A glutamate on one of the target's helices, ringed by tyrosines of the starting binder, is the landmark of this site. The target is a DUF3990 domain-containing protein from an uncultured Fibrobacter sp., possibly represented here by a single domain, and the binder is a nanobody (VHH). All structures and effects described are computed, and none is measured by experiment.

Target sequence: MGERSLILYHGTDSKILTPDLTKCNAYRDFGRAFYLSYNKGLARNWAEKKNRTQAKVNGYGLVLNNVEDGCLKIKRFKADEKWAKFVYENRTKEGYVRPDYDIVIGPIADNTLQDWFNKLDEEGLSFSAIAPKIRYEKFKDNQFAFCSSRAIKLLKWVACQ

Starting nanobody: QVQLQESGGGLVQAGDSLRLSCTTSGSISSLYVMGWFRQAPGEEREFGASIYRSGYTVYADSVKGRFTISRDNAKNTVYLQMNSLKAEDTAVYYCAADDFDFVSPRSEYDYWGQGTQVTVSS

Residues are numbered sequentially along each chain, not by an antibody scheme. The landmark glutamate is target E68, which lies beside D69 and meets binder Y32 in CDR1 and Y52 and Y56 in CDR2. In CDR3, F102 rests in a hydrophobic patch that includes target L62, L64, V67, I74, I105 and F144, while binder E108 and D110 pair with the basic target residues K75, R76 and K78. Each trial mutates the working design, meaning the best so far, and is compared with it.

Trial 1 introduces Y56→R + S107→T, and predicted affinity is higher. In CDR2, Y56 only lies against target N65, E68 and D69, whereas the arginine keeps the N65 contact and forms salt bridges with both acids. Position 107 in CDR3 grazes target I74 as either serine or threonine. There are costs: R56 sits near the like-charged target R4, and the binder loses the hydrogen bond from Y52 to the E68 backbone, the V58 contact with D69 and the E108 salt bridge to K75. Charge pairing at position 56 plausibly outweighs these, although neither mutation is tested alone. Both enter the working design.

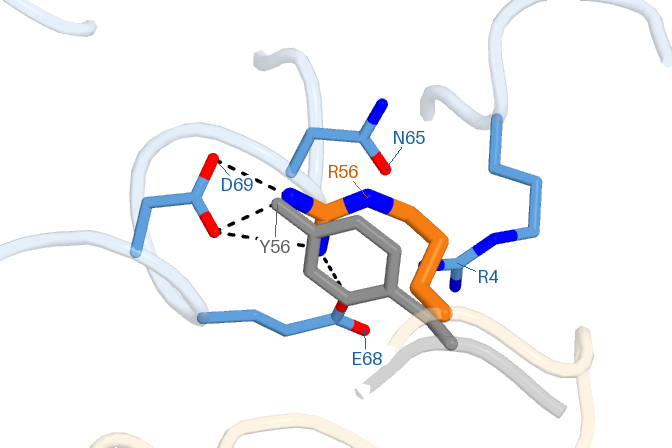
Y56→R beside target R4, N65, E68 and D69, with the old side chain in gray, the new one in orange and target residues in blue. In every panel, a dashed line is a polar contact in that particular model; the text follows the consensus of the predictions, so the two can differ.

Trial 2 makes Y52→T, which is expected to reduce affinity sharply. The CDR2 tyrosine lies against target E68, and with threonine in its place the model cannot settle on a binding arrangement. A short, branched side chain probably cannot cover the glutamate as the ring does. Y52 stays.

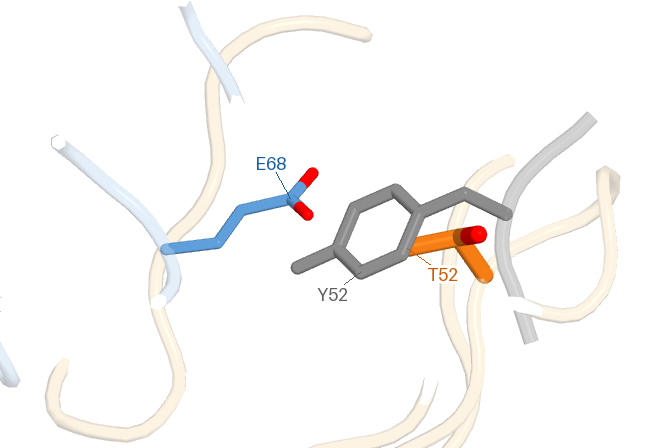
Y52→T shown with target E68.

Trial 3 combines Y52→L + R56→V + S104→R, and predicted binding is much weaker. The mutations remove the ring on target E68, the charge that pairs with E68 and D69, and the small CDR3 serine that hydrogen-bonds to the backbone of target L72. No reliable complex emerges, and any of these changes could be responsible. None is kept.

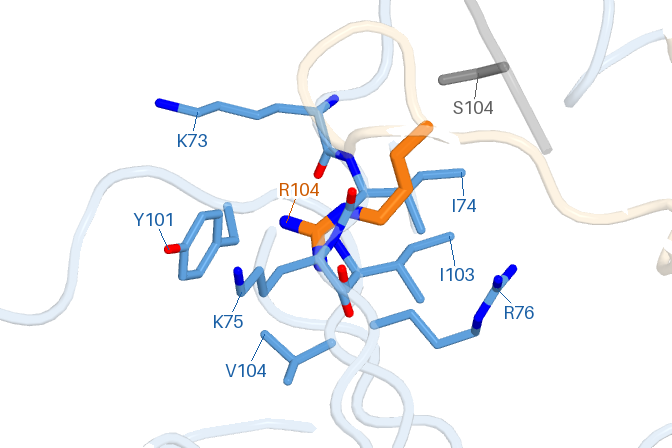
S104→R, superposed on the earlier design's pose, with target K73, I74, K75, R76, Y101, I103 and V104.

Trial 4 tests Y52→R + T107→Y, and by the model the variant is far less likely to bind. Arginine might seem a natural partner for target E68, but it gives up the flat ring and adds a positive charge close to binder R56. Tyrosine also puts considerable bulk where T107 only skims target I74. With the binder's placement uncertain, the two effects cannot be separated, and the pair is dropped.

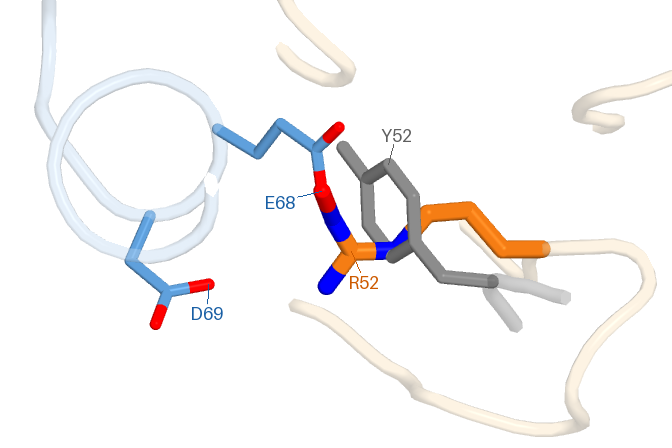
Y52→R shown with target E68 and D69.

Trial 5 changes F102→L, and predicted binding is improved. The leucine still sits against target L6, L62, V67, I105 and F144 but no longer reaches L64, I74 or I103. Nearby, binder F100 gains a contact with F144. Since the smaller residue touches less of the target, the benefit presumably comes from fit: leucine may nest in the hydrophobic patch more easily and let its neighbour settle. L102 is carried forward.

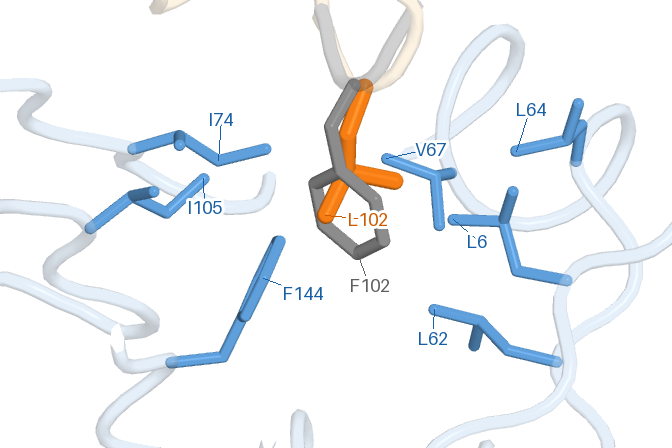
F102→L among target L6, L62, L64, V67, I74, I105 and F144.

Trial 6 applies Y52→N + R56→K + F100→K, and predicted affinity falls steeply. Lysine preserves the charge at position 56, but the other mutations remove aromatic rings, one from target E68 and one from target R76, I105 and F144. K100 would also bring a positive charge toward R76 and a partly nonpolar surface. These are likely liabilities, though the model gives no dependable structure in which to check them. The working design is unchanged.

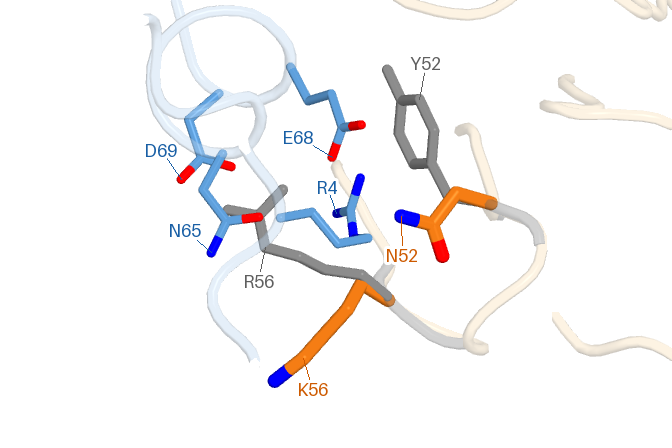
R56→K and Y52→N, superposed on the earlier design's pose, with target R4, N65, E68 and D69.

Trial 7 makes S104→T, and predicted binding is greatly reduced. In the working design, this serine is tucked against target V67 and I74 and hydrogen-bonds to the L72 backbone. Threonine retains the hydroxyl and adds only a methyl group, yet the binder no longer docks in a well-defined way. This suggests a space too tight for a branched side chain, and the serine is retained.

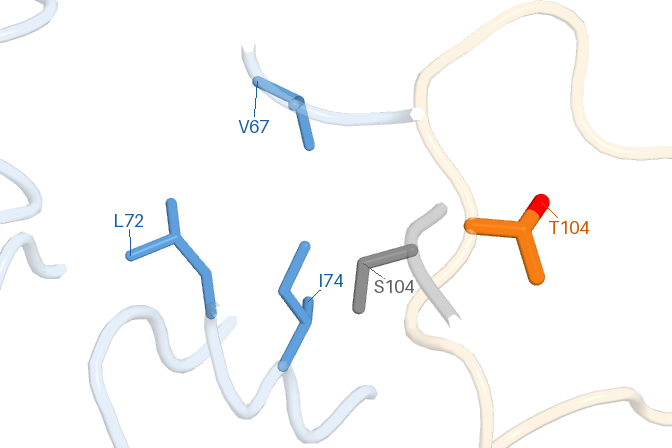
S104→T, superposed on the earlier design's pose, with target V67, L72 and I74.

Trial 8 brings together R56→K + L102→Y + V103→Q, a set expected to reduce affinity severely. Position 56 remains basic, while tyrosine would carry a hydroxyl into the nonpolar patch around target L6, L62 and F144. Glutamine replaces a CDR3 valine at the fringe of target V67, E68 and I74. Burying a polar group is a plausible cause, but the complex is poorly defined and no mutation is isolated. The set is discarded.

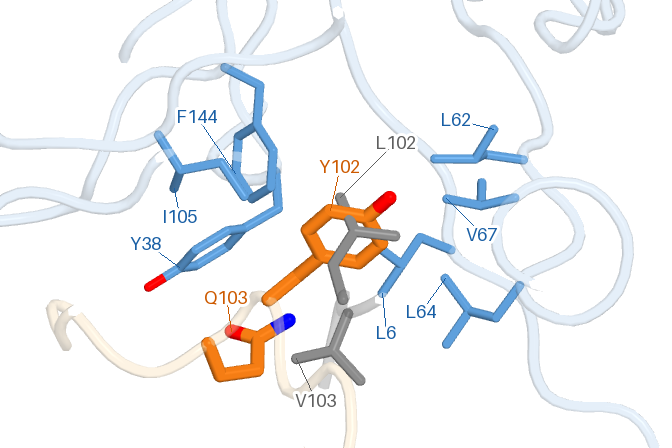
L102→Y and V103→Q with target L6, Y38, L62, L64, V67, I105 and F144.

Trial 9 introduces L102→F + T107→G + D110→E, and predicted affinity is much lower. Phenylalanine reverses the gain of trial 5, glycine removes a side chain that by now rests on target I74, and glutamate lengthens the acid paired with target R76. The model finds no convincing complex. Earlier designs dock with F102, so that residue alone seems an incomplete explanation, and added CDR3 flexibility from the glycine may contribute. The variant is set aside.

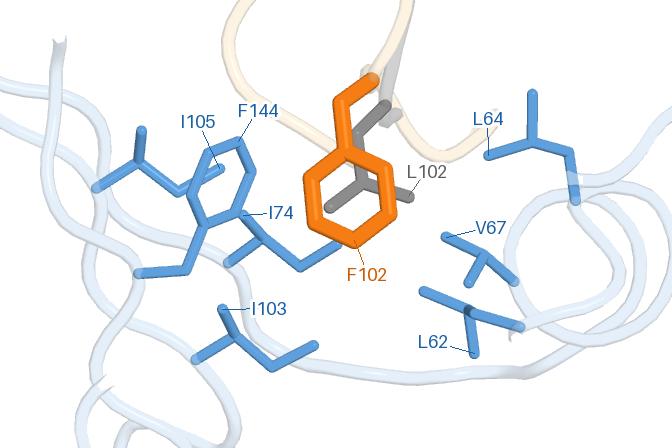
L102→F among target L62, L64, V67, I74, I103, I105 and F144.

Trial 10 combines S54→A + R56→K + D110→E, and predicted binding is stronger. In CDR2, alanine gives up the serine's contact with target R4. K56 stays near R4 and keeps the salt bridges to E68 and D69, but now hydrogen-bonds to N65. In CDR3, the longer E110 reaches target K78 as well as R76, and binder E108 regains its salt bridge with K75. Better pairing at both charged patches may explain the gain, though no single mutation can be credited. All three join the working design, which also indicates that K56 and E110 need not be the cause of the losses in trials 6, 8 and 9.

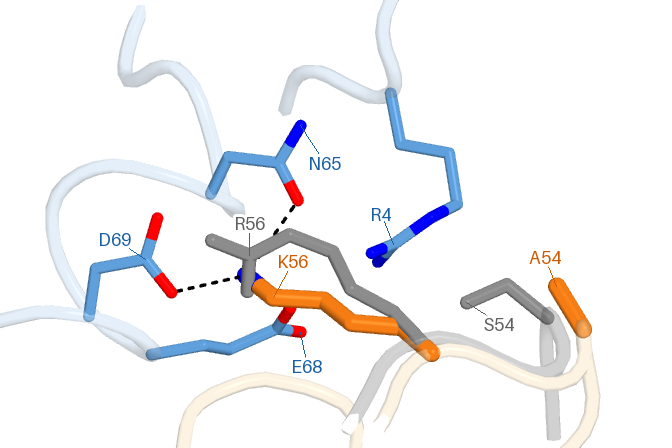
R56→K and S54→A with target R4, N65, E68 and D69.

Trial 11 tests P105→A, and the variant is much less likely to bind, by the model. The CDR3 proline only brushes target V67, E68 and G70, and the alanine brushes G70 alone. Such faint contacts do not explain so large an effect. Proline restricts the backbone, so it may hold the loop in the shape that positions binder S104 and R106. P105 stays.

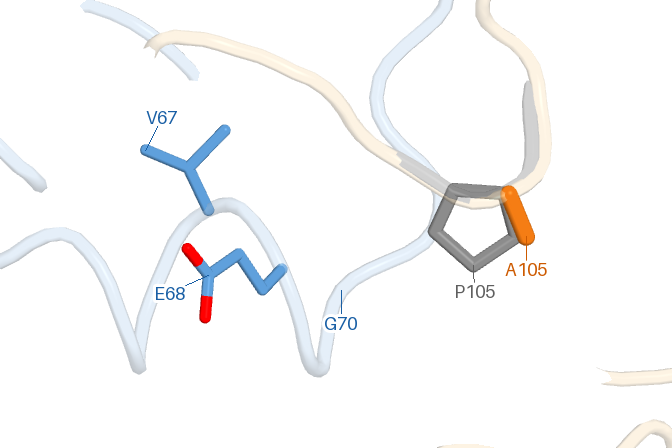
P105→A beside target V67, E68 and G70.

Trial 12 makes P105→K, and predicted binding is far weaker. Lysine could in principle pair with target E68 or D69, but the model fails to place this binder with any certainty. The loss with both a small neutral residue and a long charged one supports a structural role for the proline, which is kept.

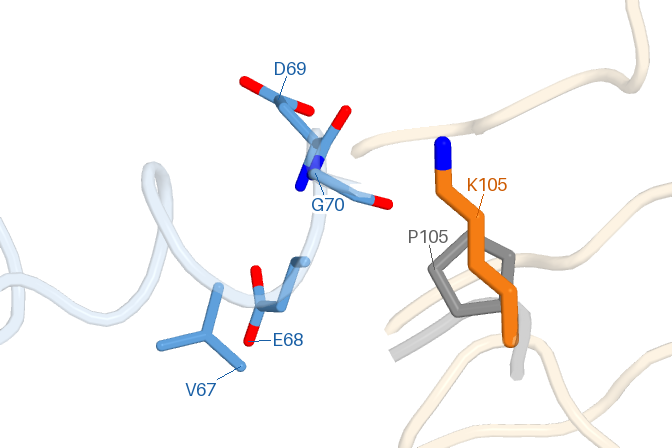
P105→K, superposed on the earlier design's pose, with target V67, E68, D69 and G70.

Trial 13 changes S104→L, which is expected to reduce affinity greatly. Although target V67 and I74 are hydrophobic, leucine is much larger than serine and has no hydroxyl to offer the L72 backbone. No trustworthy complex is obtained. Crowding would account for both this result and that with threonine, and S104 remains.

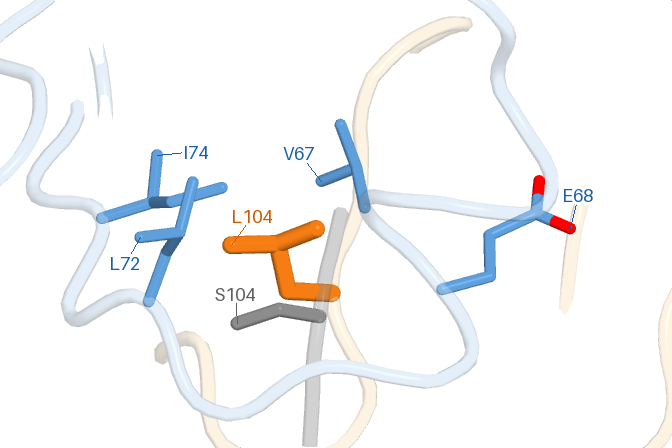
S104→L, superposed on the earlier design's pose, with target V67, E68, L72 and I74.

Trial 14 introduces K56→V, and predicted affinity is lower. Valine loses the salt bridges to target E68 and D69 and the hydrogen bond to N65, making only glancing contact with R4 and N65. The binder still docks, and its A54, V58 and R106 gain contacts with target R4, D69 and L72, respectively. Those gains and the relief of repulsion from R4 apparently do not make up for the lost polar interactions. The lysine is retained.

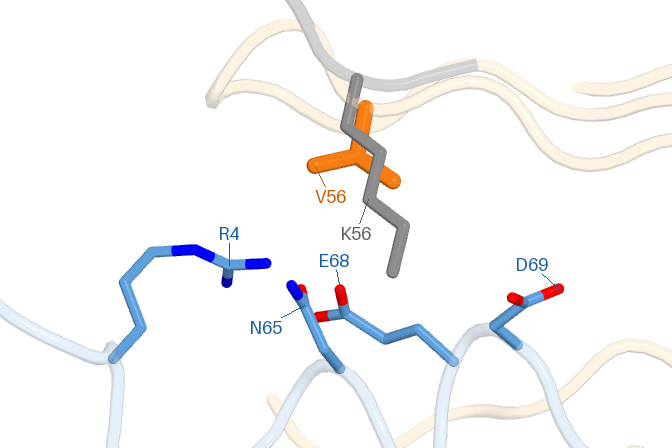
K56→V with target R4, N65, E68 and D69.

Trial 15 applies Y32→G, and predicted binding drops heavily. In the working design, this CDR1 tyrosine hydrogen-bonds to both target R4 and E68. Glycine removes the ring and hydroxyl together and may loosen the loop, and the binding arrangement becomes indeterminate. Y32 is kept.

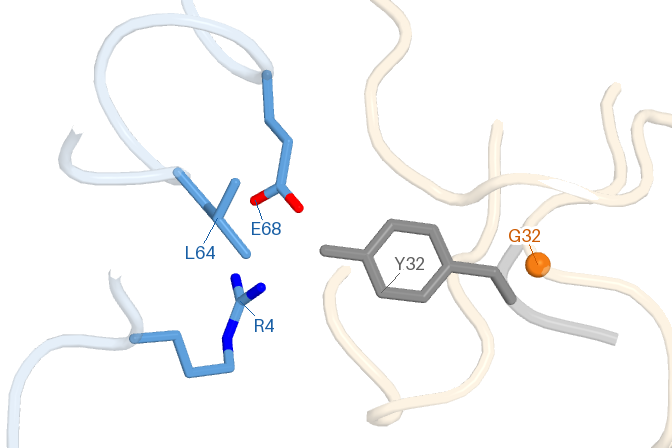
Y32→G with target R4, L64 and E68.

Trial 16 makes D98→Q, and predicted affinity is very much lower. The CDR3 aspartate forms a salt bridge with target R76, which the longer, neutral glutamine cannot reproduce. The model loses any clear placement of the binder, suggesting that the E110 pairing with the same arginine is not sufficient. D98 stays.

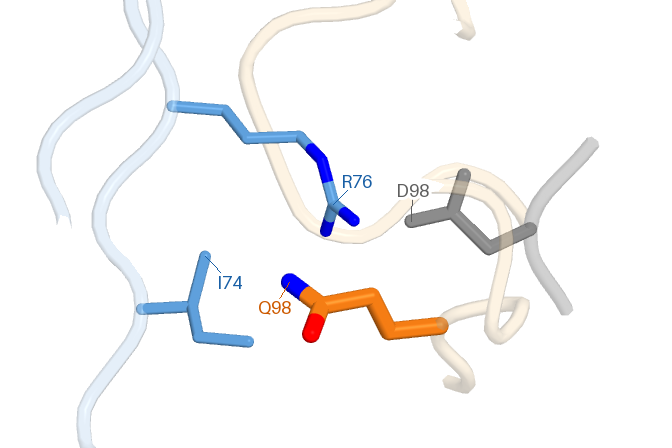
D98→Q beside target I74 and R76.

Trial 17 tests V58→I + F100→L + S104→D, and predicted binding is drastically reduced. Isoleucine enlarges a CDR2 residue at the edge of target E68 and D69, and leucine replaces the ring lying on target R76, I105 and F144. Aspartate puts a charge against target V67 and I74, at a position already sensitive to substitution. That makes it a likely suspect, but without a credible complex the contributions remain unresolved. None is adopted.

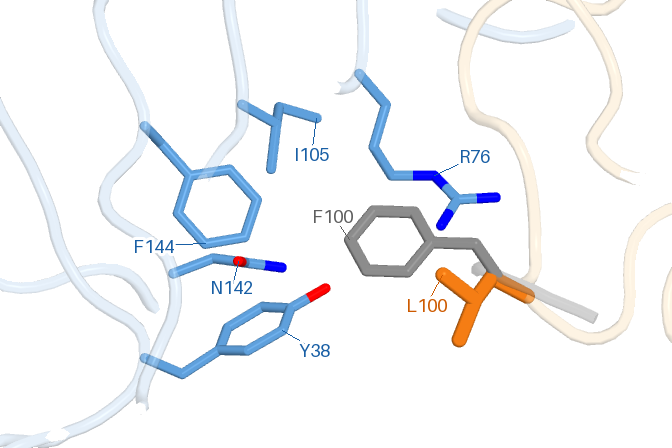
F100→L, superposed on the earlier design's pose, with target Y38, R76, I105, N142 and F144.

The best design overall is that of trial 10, which differs from the start by S54→A + Y56→K + F102→L + S107→T + D110→E. Its predicted binding is much stronger than that of the starting nanobody, and its interface is modelled with confidence.

Final nanobody: QVQLQESGGGLVQAGDSLRLSCTTSGSISSLYVMGWFRQAPGEEREFGASIYRAGKTVYADSVKGRFTISRDNAKNTVYLQMNSLKAEDTAVYYCAADDFDLVSPRTEYEYWGQGTQVTVSS

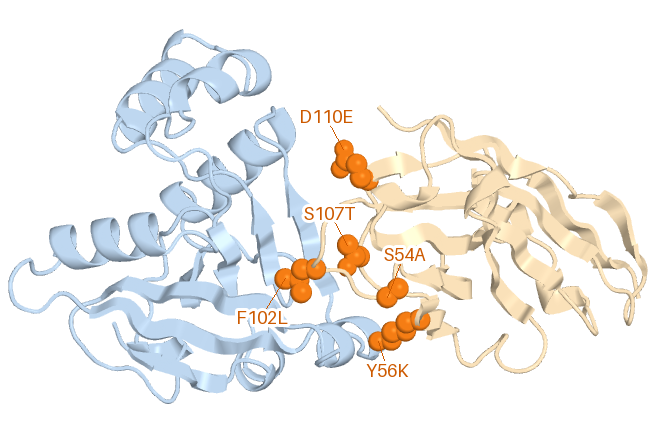
The final complex, with the target in pale blue, the binder in pale orange and side chains that differ from the start as orange spheres.

For this target, the predictions favor a hydrophobic CDR3 contact flanked by matched charges. Around target E68 and D69, they favor tyrosines at binder positions 32 and 52 and a long basic side chain at 56, despite the nearby target R4. Along target K75, R76 and K78, they favor acids, supplied here by binder D98, E108 and E110. In the patch formed by target L6, L62, V67 and F144, leucine at binder position 102 is preferred to phenylalanine, with F100 alongside. The following stretch of CDR3 appears to need a small serine at 104, against the target L72 backbone, and a proline at 105. Binder D101 and R106 add hydrogen bonds to target Y38 and the C71 backbone, but their importance is untested.

The predictions argue against shrinking Y32 or Y52, enlarging S104, replacing P105, or removing the charge at 56 or 98. Polar or charged residues at 100 and 102, and glycine or tyrosine at 107, also look unfavorable, though they are seen only in combination with other mutations.